The target is the translesion error-prone DNA polymerase V autoproteolytic subunit from Caldimicrobium.

Target sequence: MELFLLGGITAGFPSQVEDTLFESISMEEWLIRNPASTYLVKVYGESMIEAGILPGDYVLVDRALTPRNGDIVVVRIEDEWTMKYFYRDEKGIRLKPANKRYPELIVSPEKEVEIFGVIVAVIRKYR

Starting nanobody binder, numbered sequentially: QVQLQESGGGLVQAGGSLRLSCAASGISILLNRLAWYRQTPGKQRERIAIIYGQGVTSYVDSVKGRFTISRDDAKNTMYLQMNSLIPEDTAVYYCNLRDSLPRSRDDFWGRGTQVTVSS

Modelled complex:
Amino acid sequence: MELFLLGGITAGFPSQVEDTLFESISMEEWLIRNPASTYLVKVYGESMIEAGILPGDYVLVDRALTPRNGDIVVVRIEDEWTMKYFYRDEKGIRLKPANKRYPELIVSPEKEVEIFGVIVAVIRKYR
Amino acid sequence: QVQLQESGGGLVQAGGSLRLSCAASGISILLNRLAWYRQTPGKQRERIAIIYGQGVTSYVDSVKGRFTISRDDAKNTMYLQMNSLIPEDTAVYYCNLRDSLPRSRDDFWGRGTQVTVSS
Repeated sequence: MELFLLGGITAGFPSQVEDTLFESISMEEWLIRNPASTYLVKVYGESMIEAGILPGDYVLVDRALTPRNGDIVVVRIEDEWTMKYFYRDEKGIRLKPANKRYPELIVSPEKEVEIFGVIVAVIRKYR
Repeated sequence: QVQLQESGGGLVQAGGSLRLSCAASGISILLNRLAWYRQTPGKQRERIAIIYGQGVTSYVDSVKGRFTISRDDAKNTMYLQMNSLIPEDTAVYYCNLRDSLPRSRDDFWGRGTQVTVSS
């Protein structure tokens, strides 16, 4: 199913620049590059609230993407699922929350950490 | 039927190198977490290297810089390159695959391969 992309809406002065090129976009093709590795996940926790991901949101998670610094990853720590920023440097891998109440975790083989995938989109419905 | 088969172990002199392989059958390694463990007699098995489905790696300090874990998803095989071996690396090495799907946490293990490092 495709939707028309109507361009941007600006506050303040109306633009007289006519954008007559209404491209249609498949939301599925736009948001999902790897359908076989992409999952829809409902958010229950507050670990990423300062990144604008709130409880009740849905996220699209791509398991096949290699995490890059600043990506948000879905992880299982022990038996609890959560979301963290991913950072890698010469010292190793750090998983950082976007909520001051939650601790940073350094990834090591001694800890039970699973990396499920990279968040590629946040979906929040109001209706 | 899932099987993991290690190979490449053996006897090597200190300072030498070995390359371990873990070939999987009955399950794809694609997107699954893989790890190498090792065990000496009388001790618990320890996880020394992890490679996640996305290619991210992690090592314990005792092997960091000397060992390199890798995967070849097309060959359904994981590897451990072990350089600068020391006698303390003597152990049985096991490969591990964890199916990381949300509902279950199935672990699969190889039979192990002996690595012996002589002085």

Nothing here is measured in a lab: structures and outcomes alike are computed predictions.

## Trial 1: Position 100

Is S100→D, in the binder's CDR3 loop, predicted to be beneficial, detrimental or neutral? Detrimental. Serine only grazes the target's R63 and F116. Aspartate forms a salt bridge with target R76 but also presses against target E114, and repulsion between the two acids may outweigh the new bridge. The starting sequence remains the working design.

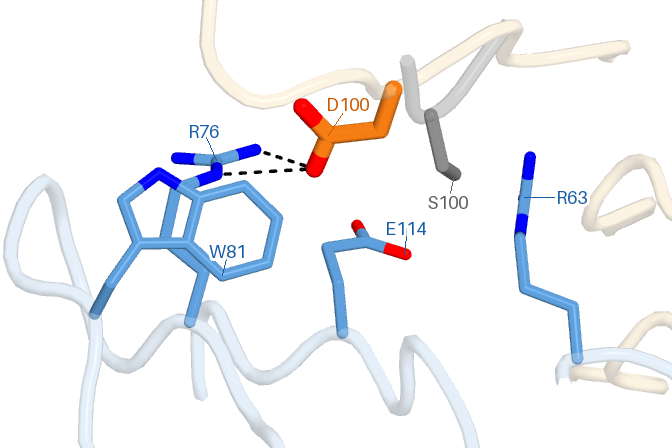
S100→D near R63, R76, W81 and E114, with the old side chain gray, the new one orange and target residues blue. The close-ups each come from a single predicted structure, whose polar contacts are dashed; the discussion ignores those that don't recur across predictions.

## Trial 2: Positions 32 and 57

Suppose the binder takes N32→L in CDR1 and T57→L in CDR2. Is that an upgrade? No, a predicted downgrade. N32 brushes target R63, whereas L32 has no steady partner. Position 57 only skims target I93 either way. Both leucines seem to add greasy surface with little to bury it against, and they are dropped.

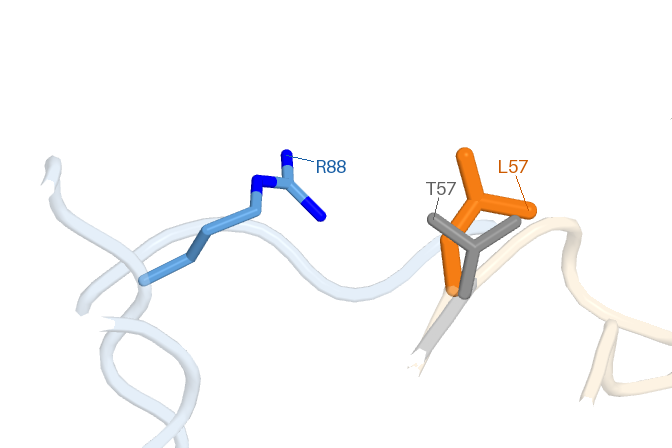
T57→L beside target R88.

## Trial 3: Positions 50 and 104

Does a variant with I50→M in CDR2 and S104→E in CDR3 lose affinity? Yes, a large loss is predicted. In the working design, I50 rests on target P109 and S104 lies just within reach of target R76. The variant cannot be placed reliably on the target, so there are no new contacts to explain the loss or divide the blame. Neither change stays.

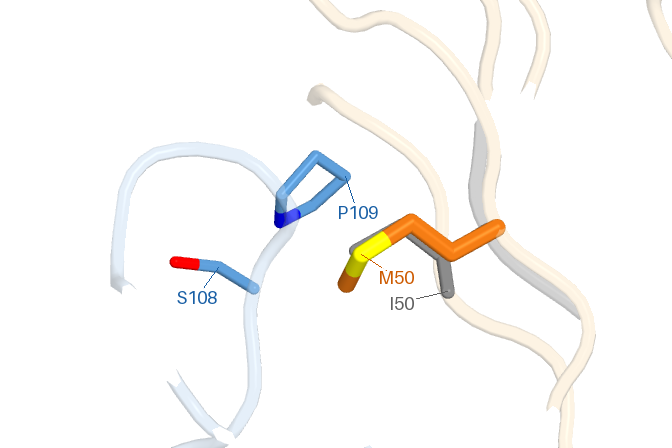
I50→M with target S108 and P109.

## Trial 4: Positions 50 and 52

Would I50→M with Y52→W, both in CDR2, be a step backward? Yes, predicted binding worsens sharply. The binder's Y52 lies against target V113, E114 and I115 and hydrogen-bonds to the V113 backbone. No trustworthy complex emerges for the variant. Tryptophan may be too bulky, but methionine appears in the previous setback too and could be responsible. Both are discarded.

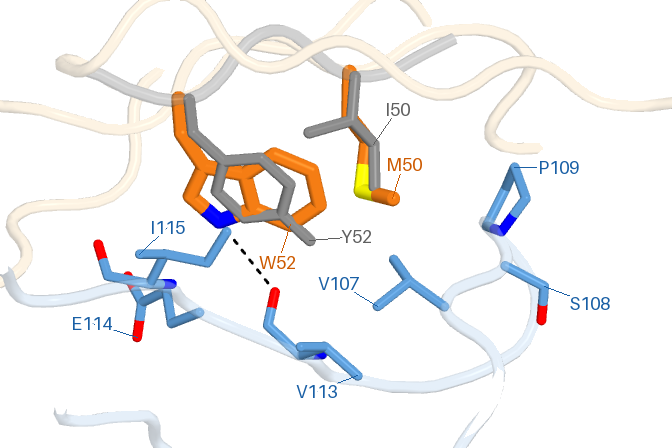
Y52→W and I50→M near target V107 to P109 and V113 to I115.

## Trial 5: Position 102

Which label fits P102→M in CDR3: beneficial, detrimental or neutral? Strongly detrimental, by prediction. The proline leans on target F116, and with methionine the binding arrangement becomes uncertain. Proline restricts the backbone, so it may help shape the loop in this particular sequence, though the contacts cannot show that. The working design is unchanged.

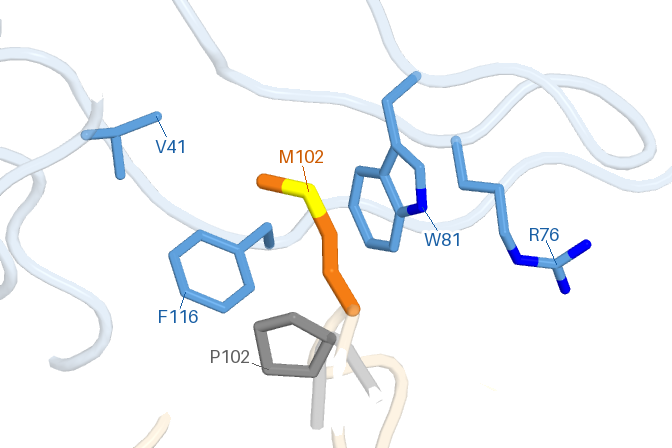
P102→M among target V41, R76, W81 and F116.

## Trial 6: Position 31

Would swapping in L31→V, in CDR1, upgrade binding? No, it is a large predicted downgrade. Leucine nestles against target R63 and A64 while its backbone hydrogen-bonds to R63. The valine variant finds no dependable position. Being shorter and branched next to the backbone, valine may fall short of this patch or disturb the loop. L31 stays.

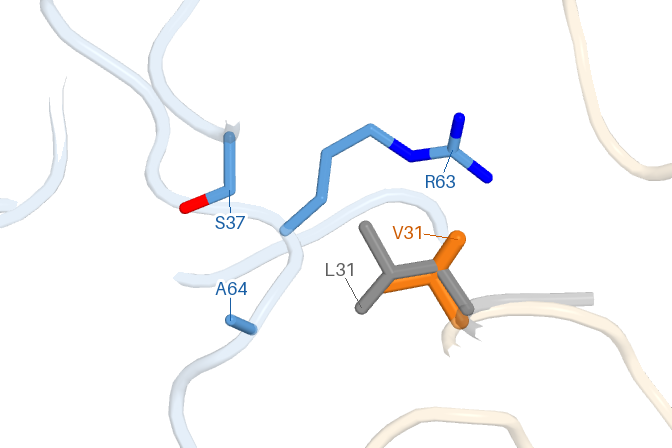
L31→V near target S37, R63 and A64.

## Trial 7: Positions 31 and 58

Does the binder lose affinity with L31→F and, in CDR2, S58→A? Yes, affinity is expected to fall. Phenylalanine keeps leucine's contacts and adds target S37. Alanine touches target V107, S108 and P109, where serine rests on P109 alone. These broader contacts do not explain the loss, and neither change can be singled out. The pair is dropped.

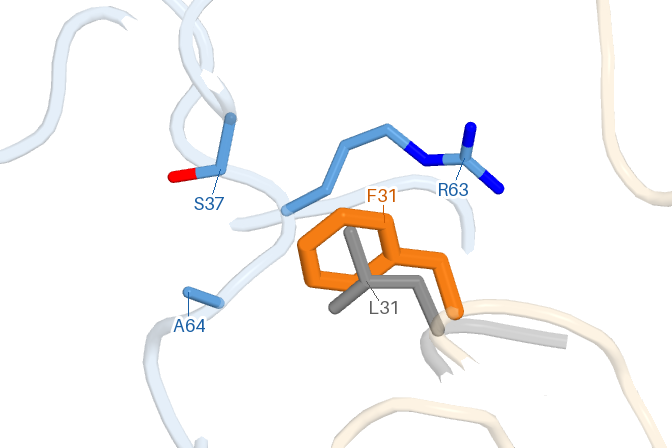
L31→F near target S37, R63 and A64.

## Trial 8: Positions 52 and 101

Would Y52→F with L101→M, in CDR3, set the binder back? No, it is a predicted step forward. Phenylalanine gives up the hydrogen bond to target V113, but keeps the ring's packing and adds target V107. Methionine settles against target Y39 and R63, which leucine only grazes. The binder's S58 loses its packing on target P109. Better nonpolar fit at either changed position could explain the gain, and both changes enter the working design.

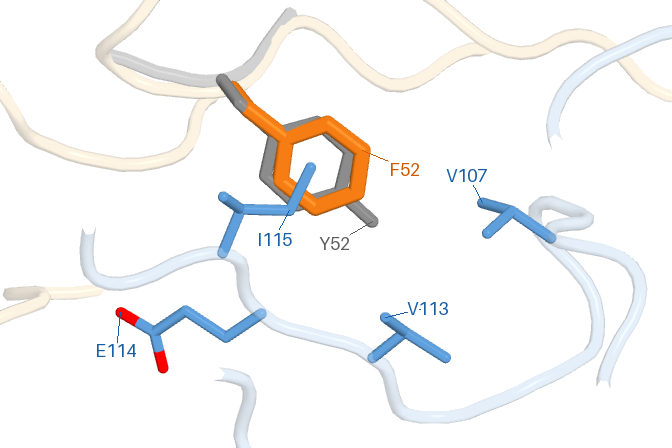
Y52→F with target V107, V113, E114 and I115.

## Trial 9: Position 58

Should S58→G be called beneficial, detrimental or neutral? Detrimental, by a wide predicted margin. In the current working design, S58 hydrogen-bonds to the backbone of target V107. Glycine has no side chain to offer and makes the binder's backbone more flexible. Either effect might explain why no convincing complex appears. The change is rejected.

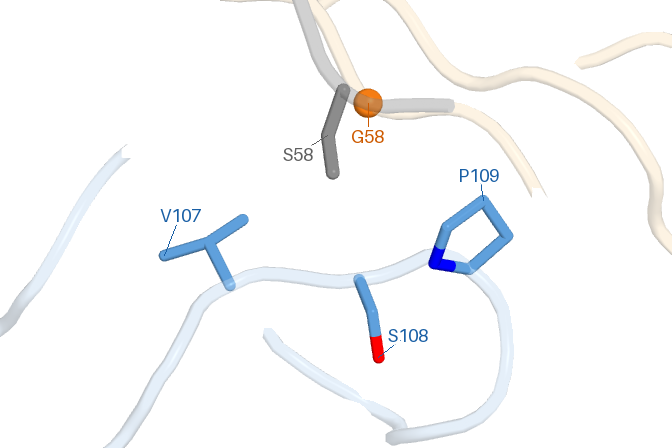
S58→G beside target V107, S108 and P109.

## Trial 10: Position 58

Suppose the binder takes S58→T. Is that an upgrade? Yes, a predicted upgrade. Threonine preserves the hydrogen bond to the target's V107 backbone and also packs against V107, S108 and P109. Its extra methyl group probably fills space along this target loop without sacrificing the hydroxyl. T58 joins the working design.

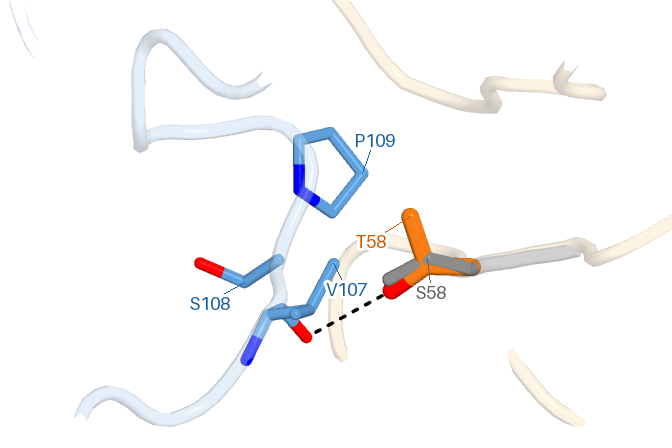
S58→T beside target V107, S108 and P109.

## Trial 11: Positions 52 and 58

Does combining F52→H with T58→Y cost affinity? Yes, the predicted cost is large. Both original residues touch target V107, with F52 also covering E114 and I115, and T58 covering S108 and P109. The variant has no reliable placement. Histidine may be too polar for its patch, or tyrosine too large for its space. Neither is kept.

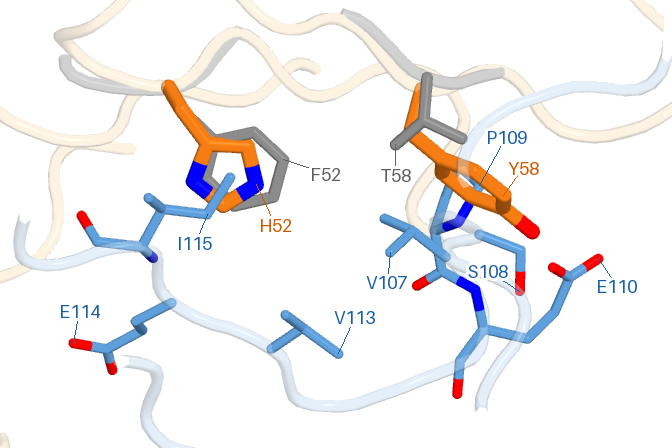
F52→H and T58→Y, laid onto the earlier design's pose, near target V107 to E110 and V113 to I115.

## Trial 12: Position 100

Would S100→D be a step backward for the present working design? Yes, modelled binding worsens. Serine's light touches again give way to a salt bridge with target R76 and a close approach to target E114. The binder's R33 also switches its salt bridge from target E112 to E114, and its R98 stops packing on E114. Another acid seems to unsettle this charged network, so serine stays.

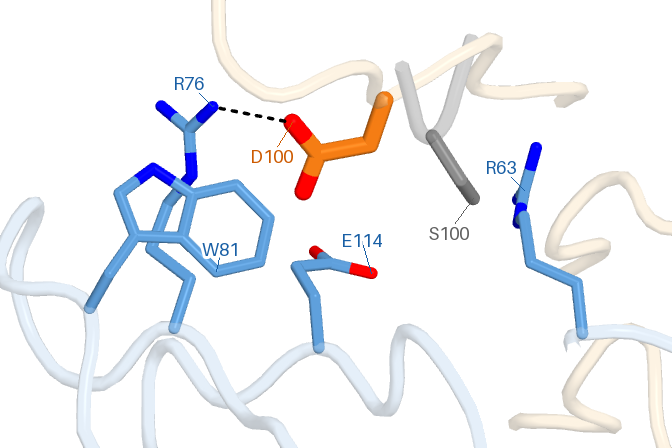
S100→D among target R63, R76, W81 and E114.

## Trial 13: Positions 99 and 100

Are D99→Y and S100→T, together in CDR3, beneficial, detrimental or neutral? Roughly neutral, as predicted. D99 just brushes target E114, and tyrosine finds no lasting contact. T100 packs against target W81 and E114 and hydrogen-bonds to E114, while the binder's M101 loses target R63. The gains and losses may cancel. The pair is not carried forward.

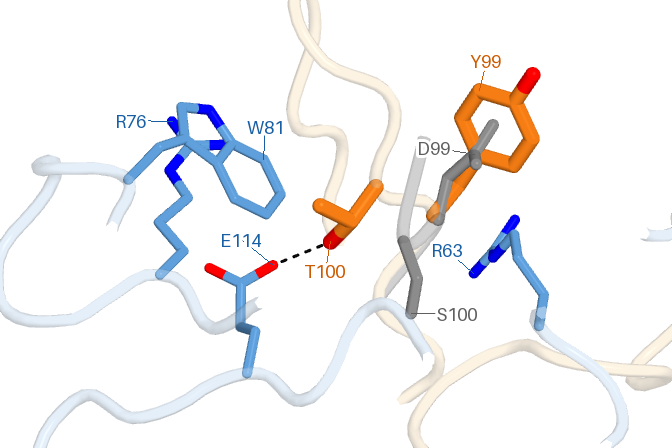
S100→T and D99→Y near target R63, R76, W81 and E114.

## Trial 14: Positions 31 and 102

Would swapping in L31→H and P102→N be an upgrade? No, a downgrade is predicted. Histidine retains leucine's contacts with target R63 and A64. Proline now lies against target W81 and F116, but asparagine leaves both and only skims target R76. Losing that nonpolar contact is a plausible cause, even though the binder's M101 picks up F116, but histidine may contribute. Both are dropped.

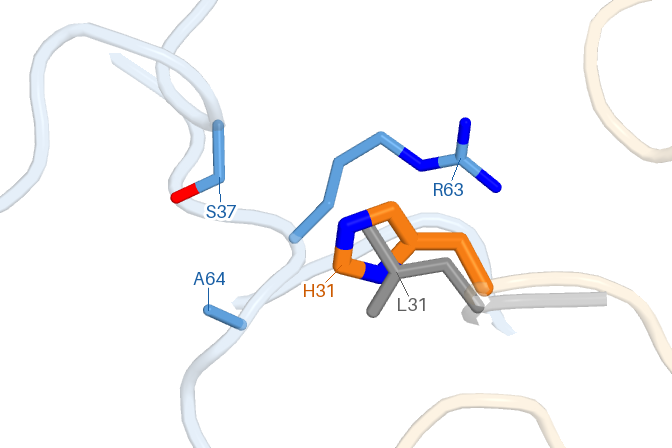
L31→H near target S37, R63 and A64.

## Trial 15: Position 50

Does the I50→V variant lose affinity? No, predicted affinity is about the same. Valine rests on target P109 just as isoleucine does. Both are nonpolar and branch next to the backbone, and isoleucine's extra carbon appears to add little. With nothing gained, the working design keeps I50.

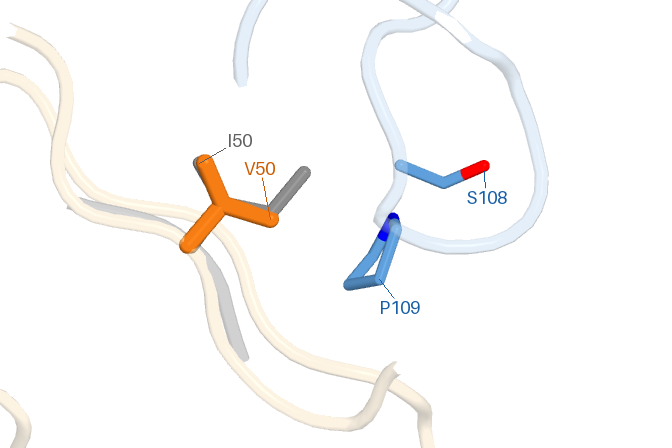
I50→V with target S108 and P109.

## Trial 16: Positions 52 and 57

Would F52→L with T57→I be a step backward? Yes, a large one in the prediction. F52 spreads across target V107, E114 and I115, while T57 hardly reaches target I93. The variant's position on the target is left in doubt. Leucine may be a poor substitute for a flat ring, although an earlier pair with a nonpolar residue at 57 also fares worse. Neither change stays.

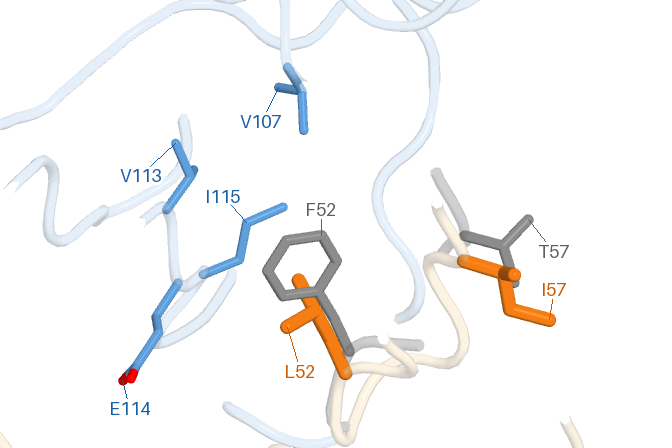
F52→L and T57→I near target V107, V113, E114 and I115.

## Trial 17: Positions 56 and 102

Which label suits V56→L, in CDR2, together with P102→M: beneficial, detrimental or neutral? The prediction is beneficial. Leucine keeps valine's contacts with target P67, F86 and I93, and trades I115 for R88. Methionine keeps target W81 and trades F116 for V41. The binder's S100 also gains a hydrogen bond to target E114.

The longer side chains may fill their largely nonpolar patches better, though neither can take sole credit. P102→M alone is strongly unfavorable in the starting sequence, so its effect appears to depend on the other changes present. Both enter the working design.

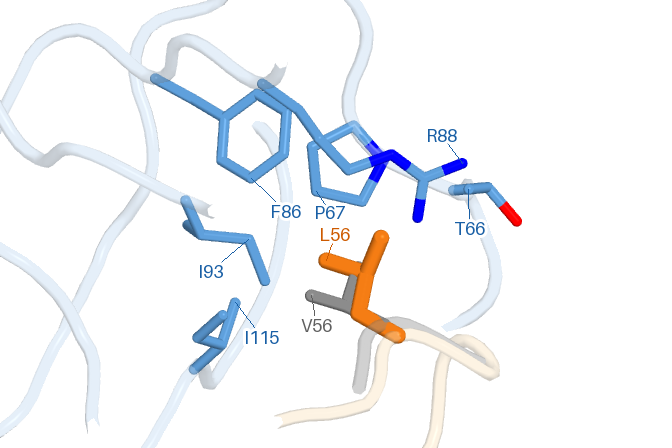
V56→L among target T66, P67, F86, R88, I93 and I115.

## Trial 18: Position 100

Suppose the binder takes S100→R. Would that upgrade binding? No, it is a large predicted downgrade. Arginine replaces serine's hydrogen bond to target E114 with packing alone, and brings its positive charge close to target R63. Nearby, the binder's R33, R98 and M101 lose contacts with target V113, E114 and Y39, respectively. Repulsion and bulk are both plausible causes, and serine stays.

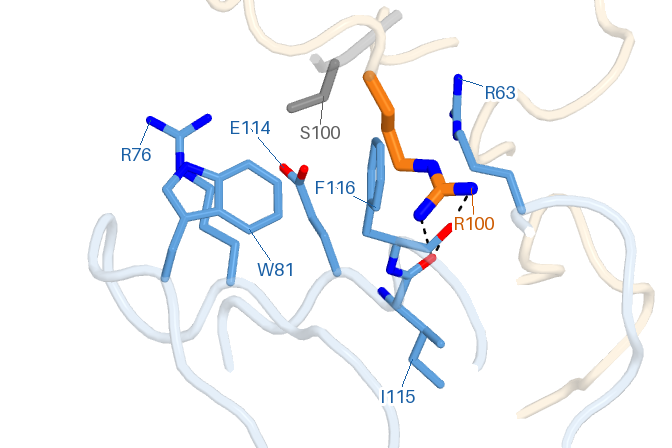
S100→R among target R63, R76, W81, E114, I115 and F116.

## The resulting design

The best design overall comes from trial 17 and carries Y52→F, V56→L, S58→T, L101→M and P102→M. It is predicted to bind far better than the starting nanobody, with a confidently modelled interface.

Final sequence: QVQLQESGGGLVQAGGSLRLSCAASGISILLNRLAWYRQTPGKQRERIAIIFGQGLTTYVDSVKGRFTISRDDAKNTMYLQMNSLIPEDTAVYYCNLRDSMMRSRDDFWGRGTQVTVSS

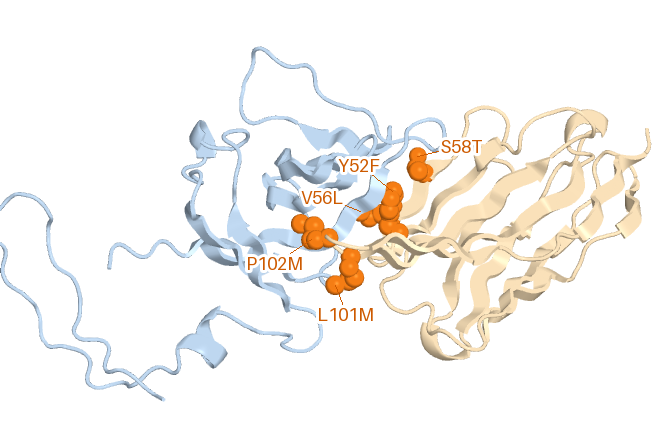
The whole final complex, with the target pale blue, the binder pale orange and the changed side chains as orange spheres.

## What this target wants from a binder

The predictions favor closely fitted, mostly nonpolar side chains in CDR2. The binder's F52 covers target V107, E114 and I115, and its L56 sits among target P67, F86, R88 and I93. Position 58 favors threonine, which offers the target's V107 to P109 loop both a hydroxyl and a methyl group. At position 50, either isoleucine or valine serves against target P109.

In the other loops, the binder's L31 suits target R63 and A64, and its M101 suits target Y39 and F116. Methionine at 102 fits target V41 and W81, but is favored only alongside the other changes. Position 100 favors a small, uncharged hydroxyl side chain facing target E114.

Several polar residues hold the modelled interface together, though no trial tests them. The binder's R33, R47 and R98 form salt bridges with target E112, R98 also pairs with target E114, and R105 pairs with target D79. Its Q54 hydrogen-bonds to the target backbone at R63, I115 and F116.

The predictions argue against valine at 31, glycine at 58, and either aspartate or arginine at 100, where target charges of both signs lie close by. Methionine at 50, tryptophan, histidine or leucine at 52, tyrosine at 58 and nonpolar replacements at 57 also look unfavorable, though each is seen only with a second change. A new contact or salt bridge is not enough in itself: the predictions favor side chains that also suit the shape and charge of their surroundings.